# Recognizing a MoaD-related domain with a helical minibinder

A tryptophan on one of the target's helices was the landmark of this binding site. Around it lay further hydrophobic helical residues, strands bearing phenylalanine, isoleucine, leucine and valine, and positively charged arginines. The target was a molybdopterin cofactor biosynthesis MoaD-related C-terminal domain-containing protein from unclassified Chloroflexota, possibly represented by just one domain.

Target sequence: MFQHIYELRSMPLWLLQIYLEEVNGILQENGWYIGPGWRAKIEKMNDFHIGSLSVGQVRLEWWGDEVANKEILPKLEQKMIRAGG

Starting binder, 92 residues: SLAALKAKLKKYLAEFKKTLKKLKKLAKDFAEEYGEDVEEIIDIFFDLIDEYEEMADDFEDDDKAEDLLDYLIKRINSLNKFIDELEDDEED

Predicted structure:
């Protein structure tokens, strides 16, 4: 399996959860989302600050086989790129 | 009602755009002090507005629409506070 790490500014955690569910990810008790040939974990990072402005950051850790990284991951990347990831 | 919430979301998304445009103008005067981070964040917020507009049209559930509305209100208030700080510095 191949790893991809994404650190996304200003994206809310709940939005990234929706994206993972849209590609049929199922949240497990250990905090990982599981799908066909892939798994992913998302976590809140420390806020980024510019003066009084606080900007949230989230981290996505993705592991996928060749098929998942070819067929599924690009769908997520399109959403994450659009949201500034 | 869900329709009323969706109308409110559209109103606050328009307000979010107006607030970001105002911040973008002010941030140009302070680019060296804050660097490129402020302009990058503004661009990310504009991209997120497009996603939020799609979500607002698709919501079937009042709870999700209310969650986005709460988020928008808080974000706009935070941005206006930051703008007020920049306008105070602009007097010089």
């Amino acid at each position: 399996m191949f790893q991809h790490i994404y650190e996304l500014r200003s994206m809310p955690l709940w939005l990234l959860q929706i994206y993972l569910e849209e590609v049929n990810g199922i949240l497990q008790e250990n905090g990982w989302y599981i799908g066909p040939g892939w798994r992913a974990k998302i976590e809140k990072m420390n806020d980024f600050h510019i003066g009084s402005l606080s900007v949230g950051q989230v981290r996505l850790e993705w592991w996928g086989d060749e098929v998942a990284n070819k067929e599924i991951l690009p769908k997520l990347e399109q959403k994450m790129i659009r949201a500034g990831g | 009602s869900l329709a009323a919430l969706k109308a409110k979301l559209k109103k606050y998304l328009a307000e979010f755009k107006k607030t970001l445009k105002k911040l973008k103008k002010l941030a140009k005067d302070f680019a060296e002090e804050y660097g490129e981070d402020v302009e990058e964040i503004i661009d990310i917020f504009f991209d997120l507005i497009d996603e939020y507009e799609e979500m607002a049209d698709d919501f079937e559930d009042d709870d999700k629409a209310e969650d986005l509305l709460d988020y928008l209100i808080k974000r706009i208030n935070s941005l206006n506070k930051f703008i007020d700080e920049l306008e105070d510095d602009e007097e010089d």

All structures and binding outcomes here were predicted, and none was measured. Each candidate was made from the baseline, the best design up to that point, and compared with it.

## E51F

Binder E51, on helix 2, lay against target Y19, hydrogen-bonded to it, and formed salt bridges with target K79 and R82. In the prediction, E51F seemed to hurt binding, and it was dropped.

The candidate had no reliable docked structure. Phenylalanine can neither pair with a charge nor form that hydrogen bond, which probably explained the loss.

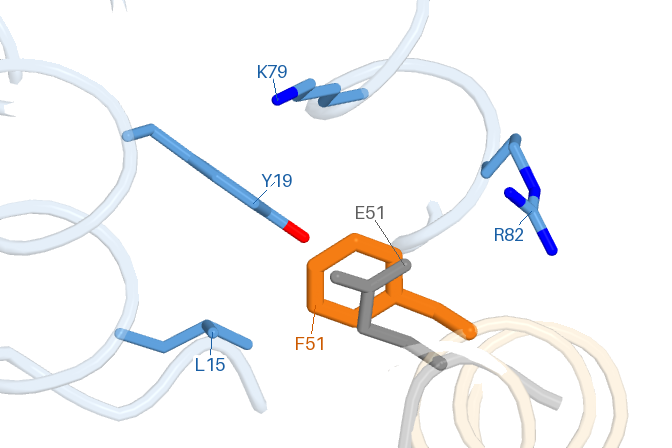
E51F beside target L15, Y19, K79 and R82, with the old side chain gray, the new one orange and target residues blue. The close-ups each come from a single predicted structure, whose polar contacts are dashed; the description keeps to bonds found in a majority of the models.

## I41K and F45H

On helix 2, binder I41 touched target R9, F48 and V55, while binder F45 touched target S10. With I41K and F45H, the binder was predicted to hold the target far less firmly, and the baseline stood.

No convincing complex emerged. Lysine would bring positive charge to a largely hydrophobic patch beside target R9, but the histidine could also have contributed.

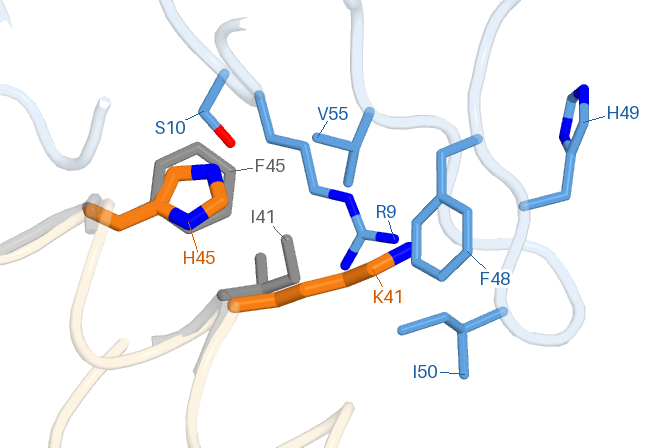
I41K and F45H, laid onto the baseline's pose, near target R9, S10, F48, I50 and V55.

## I41E and F82L

Binder I41 rested on target R9, F48 and V55, and binder F82, on helix 3, covered target I50 and L53. When it came to I41E with F82L, predicted binding got worse, and neither swap was kept.

The binder could not be placed with confidence. Burying an acid and shrinking a hydrophobic side chain were both plausible costs that this pairing could not separate.

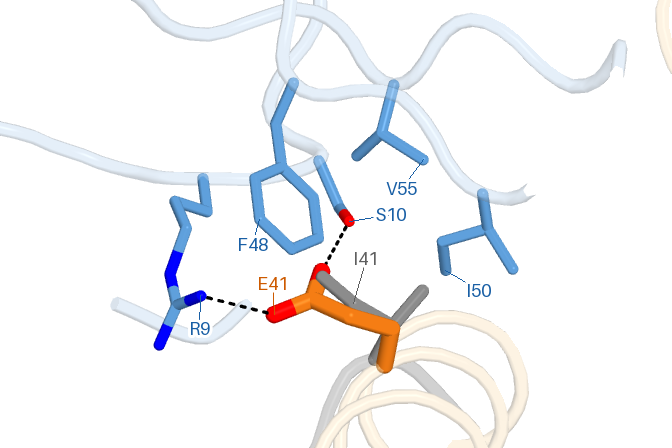
I41E near target R9, S10, F48, I50 and V55.

## R75Q

Binder R75, on helix 3, hydrogen-bonded to the backbone of target S54. The R75Q candidate showed a gain in predicted affinity and became the baseline.

Glutamine preserved the bond, and binder S78 also reached that backbone. Binder F45 gained target V55 and binder D67 gained target W14, although binder E40 lost its salt bridge to target R9. A shorter, neutral side chain may have let the helix settle better against the strand.

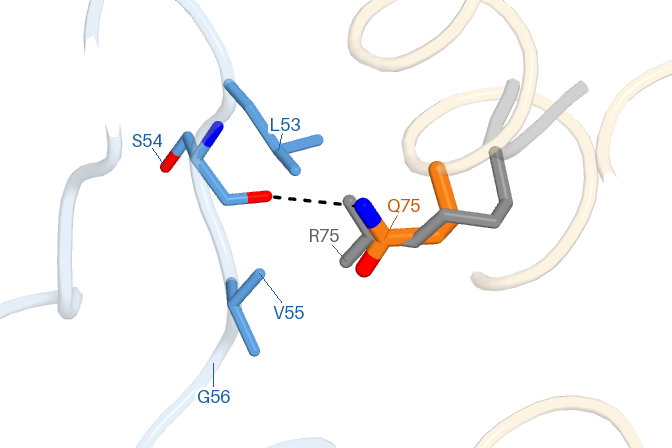
R75Q beside target L53, S54, V55 and G56.

## M55L

Binder M55, on helix 2, lay against target W14 and L15. Introducing M55L left predicted binding intact, and the baseline retained methionine.

Leucine only grazed those residues, while binder D47 met target R82 and binder E51 paired with target K79. Either these contacts compensated or the methionine had contributed little.

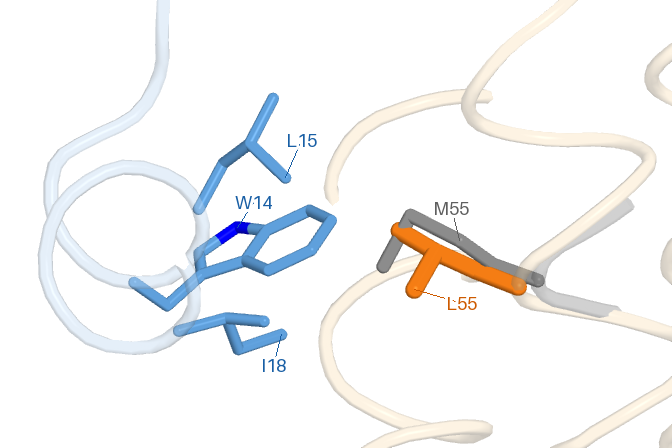
M55L near target W14, L15 and I18.

## Y71T

Binder Y71, on helix 3, touched target P12 and W14 and hydrogen-bonded to the backbone of target S10. Swapped into the baseline, Y71T boosted predicted binding and was carried forward.

Threonine stayed against P12 and W14 but now hydrogen-bonded to the tryptophan, which binder Y52 also reached. The smaller residue probably made room around the indole ring while offering it a polar partner.

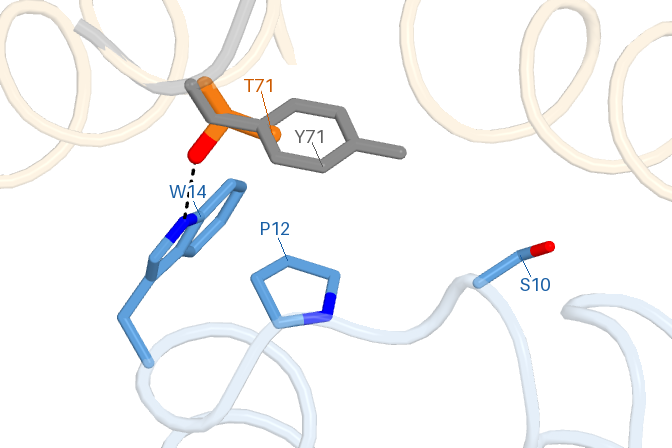
Y71T beside target S10, P12 and W14.

## I44Y and L79M

Binder I44, on helix 2, touched target G84, and binder L79, on helix 3, touched target L53. Together, I44Y and L79M seemed neutral for predicted binding and were set aside.

Tyrosine lay against target S10, and methionine scarcely reached L53. Binder F82 and E85 gained hydrogen bonds to target S52. Binder D37 exchanged target I50 for a salt bridge to target R9, while binder E54 lost its bridge to target R82. These changes apparently balanced.

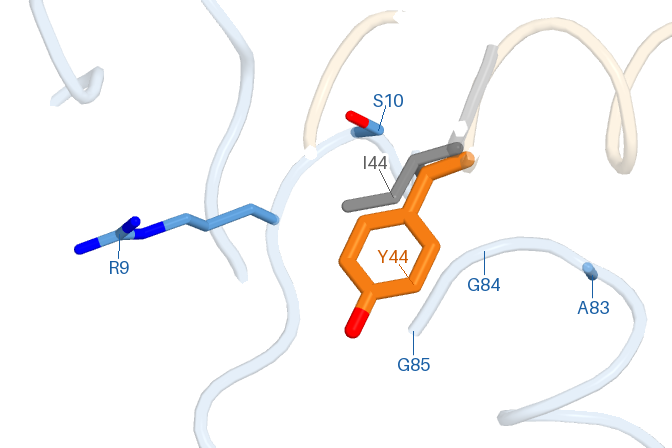
I44Y near target R9, S10, A83, G84 and G85.

## F82N

Binder F82 covered the hydrophobic side chains of target I50 and L53. With F82N, the modelled binder held the target far less firmly, so phenylalanine stayed.

The model offered no dependable binding arrangement. This single swap suggested that the pair needed a large nonpolar cover, which small, polar asparagine could not supply.

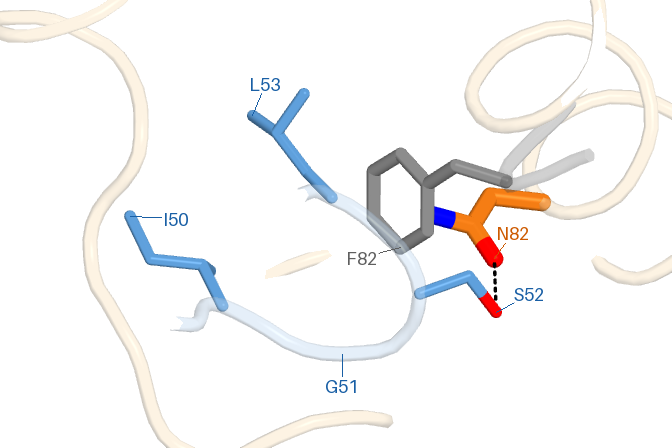
F82N near target I50, G51, S52 and L53.

## I41Y

In this baseline, binder I41 contacted target F48, I50 and V55. For I41Y, predicted binding stayed where it was, and so did the baseline.

Tyrosine kept those partners and both touched and hydrogen-bonded to target R9. However, binder D37 and V38 lost target I50, and binder F45 lost target S10. The ring seemed to suit the patch, at some expense to its neighbors.

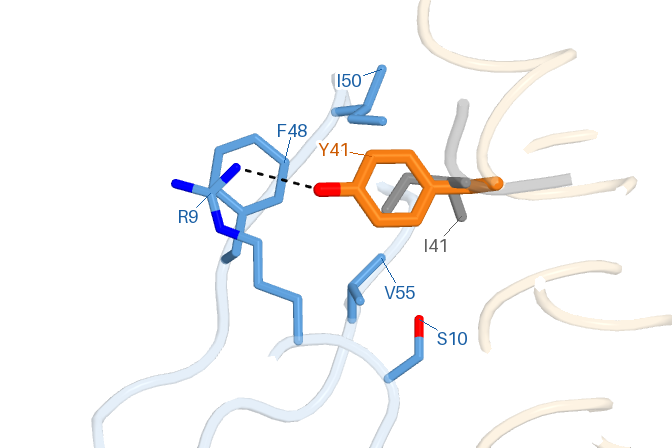
I41Y among target R9, S10, F48, I50 and V55.

## V38R

Binder V38, on helix 2, sat against target I50. The V38R candidate showed a loss of predicted affinity and was discarded.

Arginine made only glancing contact with I50, and binder D37 lost it too. A long, charged side chain was probably a poor substitute for compact valine against this nonpolar residue.

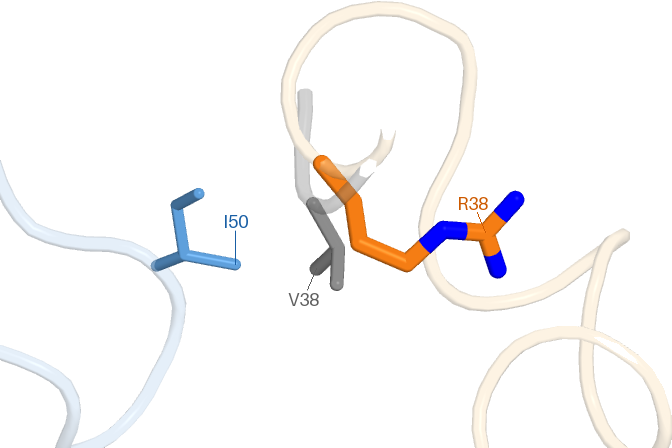
V38R beside target I50.

## F45L and Y52L

Binder F45 contacted target S10 and V55, and binder Y52, further along helix 2, contacted target W14. Introducing F45L and Y52L sharply lowered predicted binding, and both were rejected.

Binder L45 lost V55 and only brushed S10. Binder L52 still touched W14, but binder D67 no longer did, and binder L48 gained target P12. Removing both rings may have left the interface underfilled, though neither swap could be blamed alone.

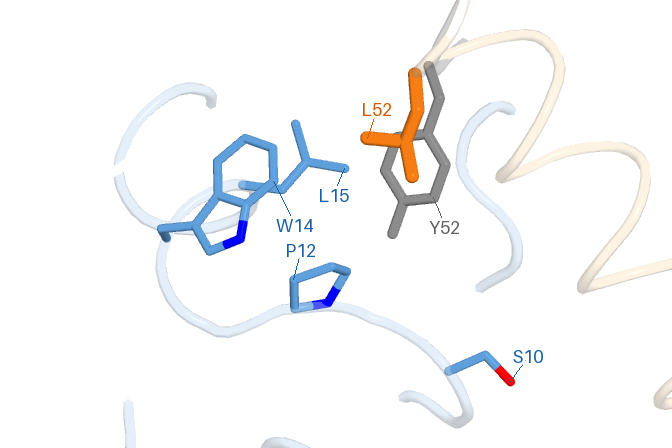
Y52L near target S10, P12, W14 and L15.

## I44E and L68M

Binder I44 touched target G84, and binder L68, on helix 3, touched target W14. Placed in the baseline, I44E and L68M boosted predicted binding, and both were adopted.

Glutamate kept G84 while adding a salt bridge to target R9 and a hydrogen bond to target S10. Methionine remained against W14. Binder E40 and I41 regained R9, binder M55 exchanged W14 for target I18, and binder L48 lost S10. Charge pairing around R9 was an attractive explanation, but the methionine's share remained unknown.

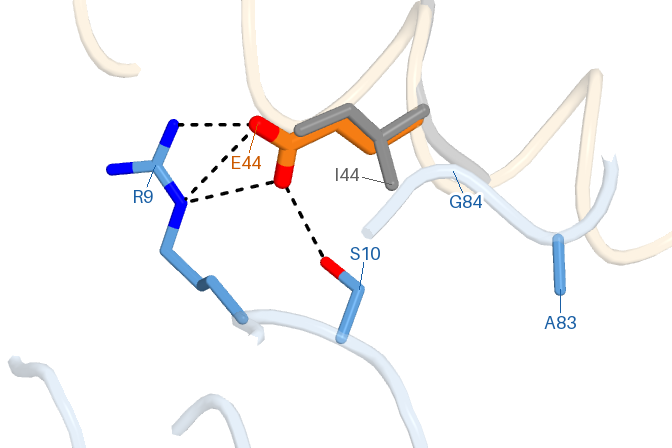
I44E beside target R9, S10, A83 and G84.

## L79A

Binder L79 rested on target L53. In the model, L79A seemed to make no difference to binding, and it was not retained.

Alanine hardly reached L53, while binder S78 and E85 bonded to the backbone of target S52 and binder F82 met target G51. As with the earlier methionine, close contact from this position appeared dispensable.

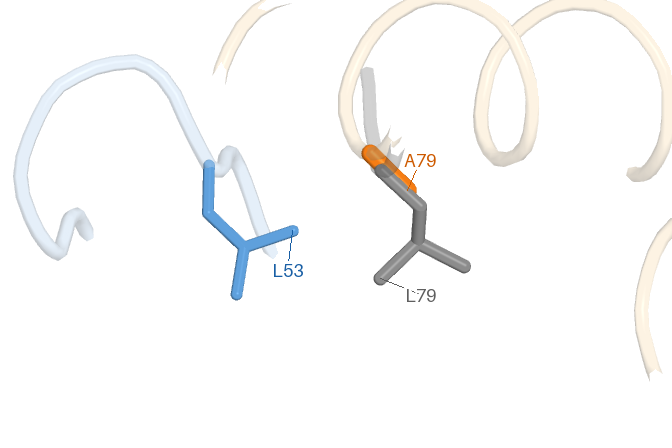
L79A beside target L53.

## F45L and E54Q

Binder F45 touched target S10 and V55, and binder E54, also on helix 2, formed a salt bridge with target R82. With F45L and E54Q, the binder was predicted to hold the target just as firmly, leaving the baseline unchanged.

Leucine kept V55, glutamine largely let go of R82, and binder I41 gained target L53. The salt bridge appeared expendable. Tolerance of F45L here cast suspicion on Y52L in the earlier pairing, although the baselines differed.

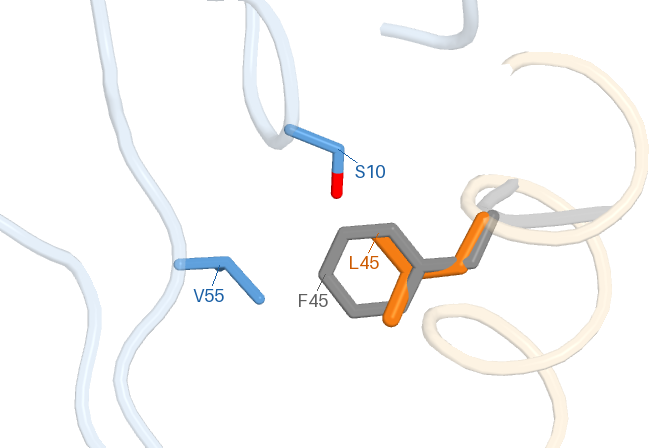
F45L near target S10 and V55.

## M55L with E44 and M68 in place

Binder M55 now lay against target L15 and I18. When it came to M55L in this setting, predicted binding held steady, and methionine remained.

Leucine made only faint contact with target W14 and L15. Its neutrality on different baselines suggested that tight packing here mattered little.

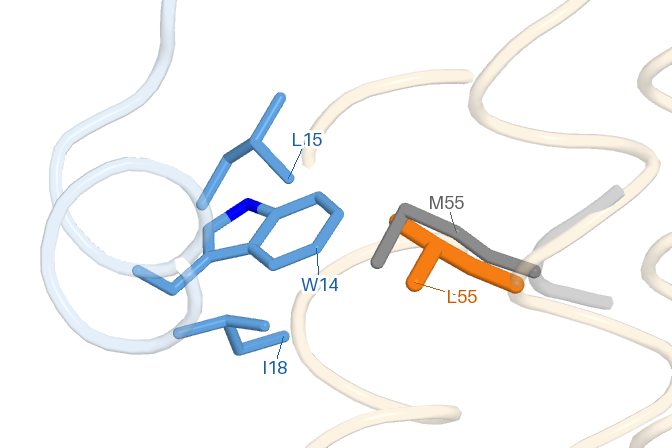
M55L near target W14, L15 and I18.

## F45L and E51D

Binder F45 touched target S10 and V55, while binder E51 touched and hydrogen-bonded to target Y19 and paired with target R82. The candidate carrying F45L and E51D matched the baseline in predicted affinity and did not replace it.

Leucine again kept V55. Aspartate no longer lay against Y19 but preserved the hydrogen bond and the salt bridge. Taken with E51F, this suggested that the carboxylate mattered more than side-chain length.

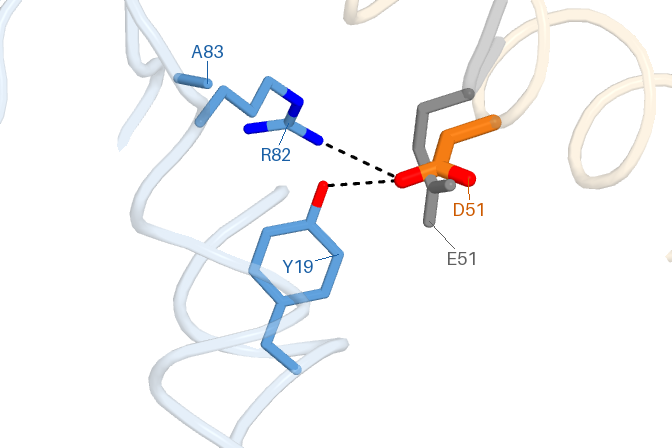
E51D beside target Y19, R82 and A83.

## The resulting design

The best design combined R75Q, Y71T, I44E and L68M. It had a confidently modelled interface and was predicted to bind far better than the starting binder.

Final sequence: SLAALKAKLKKYLAEFKKTLKKLKKLAKDFAEEYGEDVEEIIDEFFDLIDEYEEMADDFEDDDKAEDMLDTLIKQINSLNKFIDELEDDEED

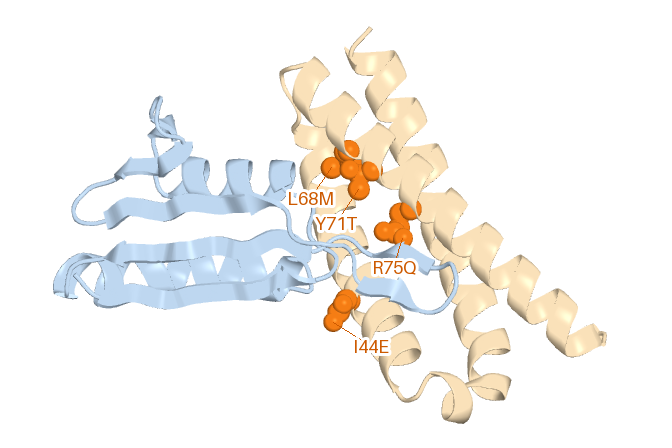
The final complex, with the target pale blue, the binder pale orange and side chains that differ from the start as orange spheres.

## What this target wanted from a binder

The predictions favored nonpolar cover for the target's strands: a large hydrophobic residue at binder position 82 over target I50 and L53, compact valine at 38 against I50, and isoleucine or tyrosine at 41 over target F48 and V55. Around target W14, they favored a small hydrogen-bonding residue at binder position 71 and, less certainly, keeping tyrosine at 52.

They also favored neutral glutamine at binder position 75 against the target S54 backbone, and an acid at 51 facing target Y19 and R82. Glutamate at binder position 44, facing target R9, was favored together with methionine at 68. Binder positions 54, 55 and 79 were forgiving, and 45 accepted leucine while Y52 remained.

The predictions argued against a small polar residue at binder position 82, arginine at 38, a hydrophobic ring at 51, and removing the rings at 45 and 52 together. Charge at 41 also looked unfavorable, though it was tested only alongside other swaps.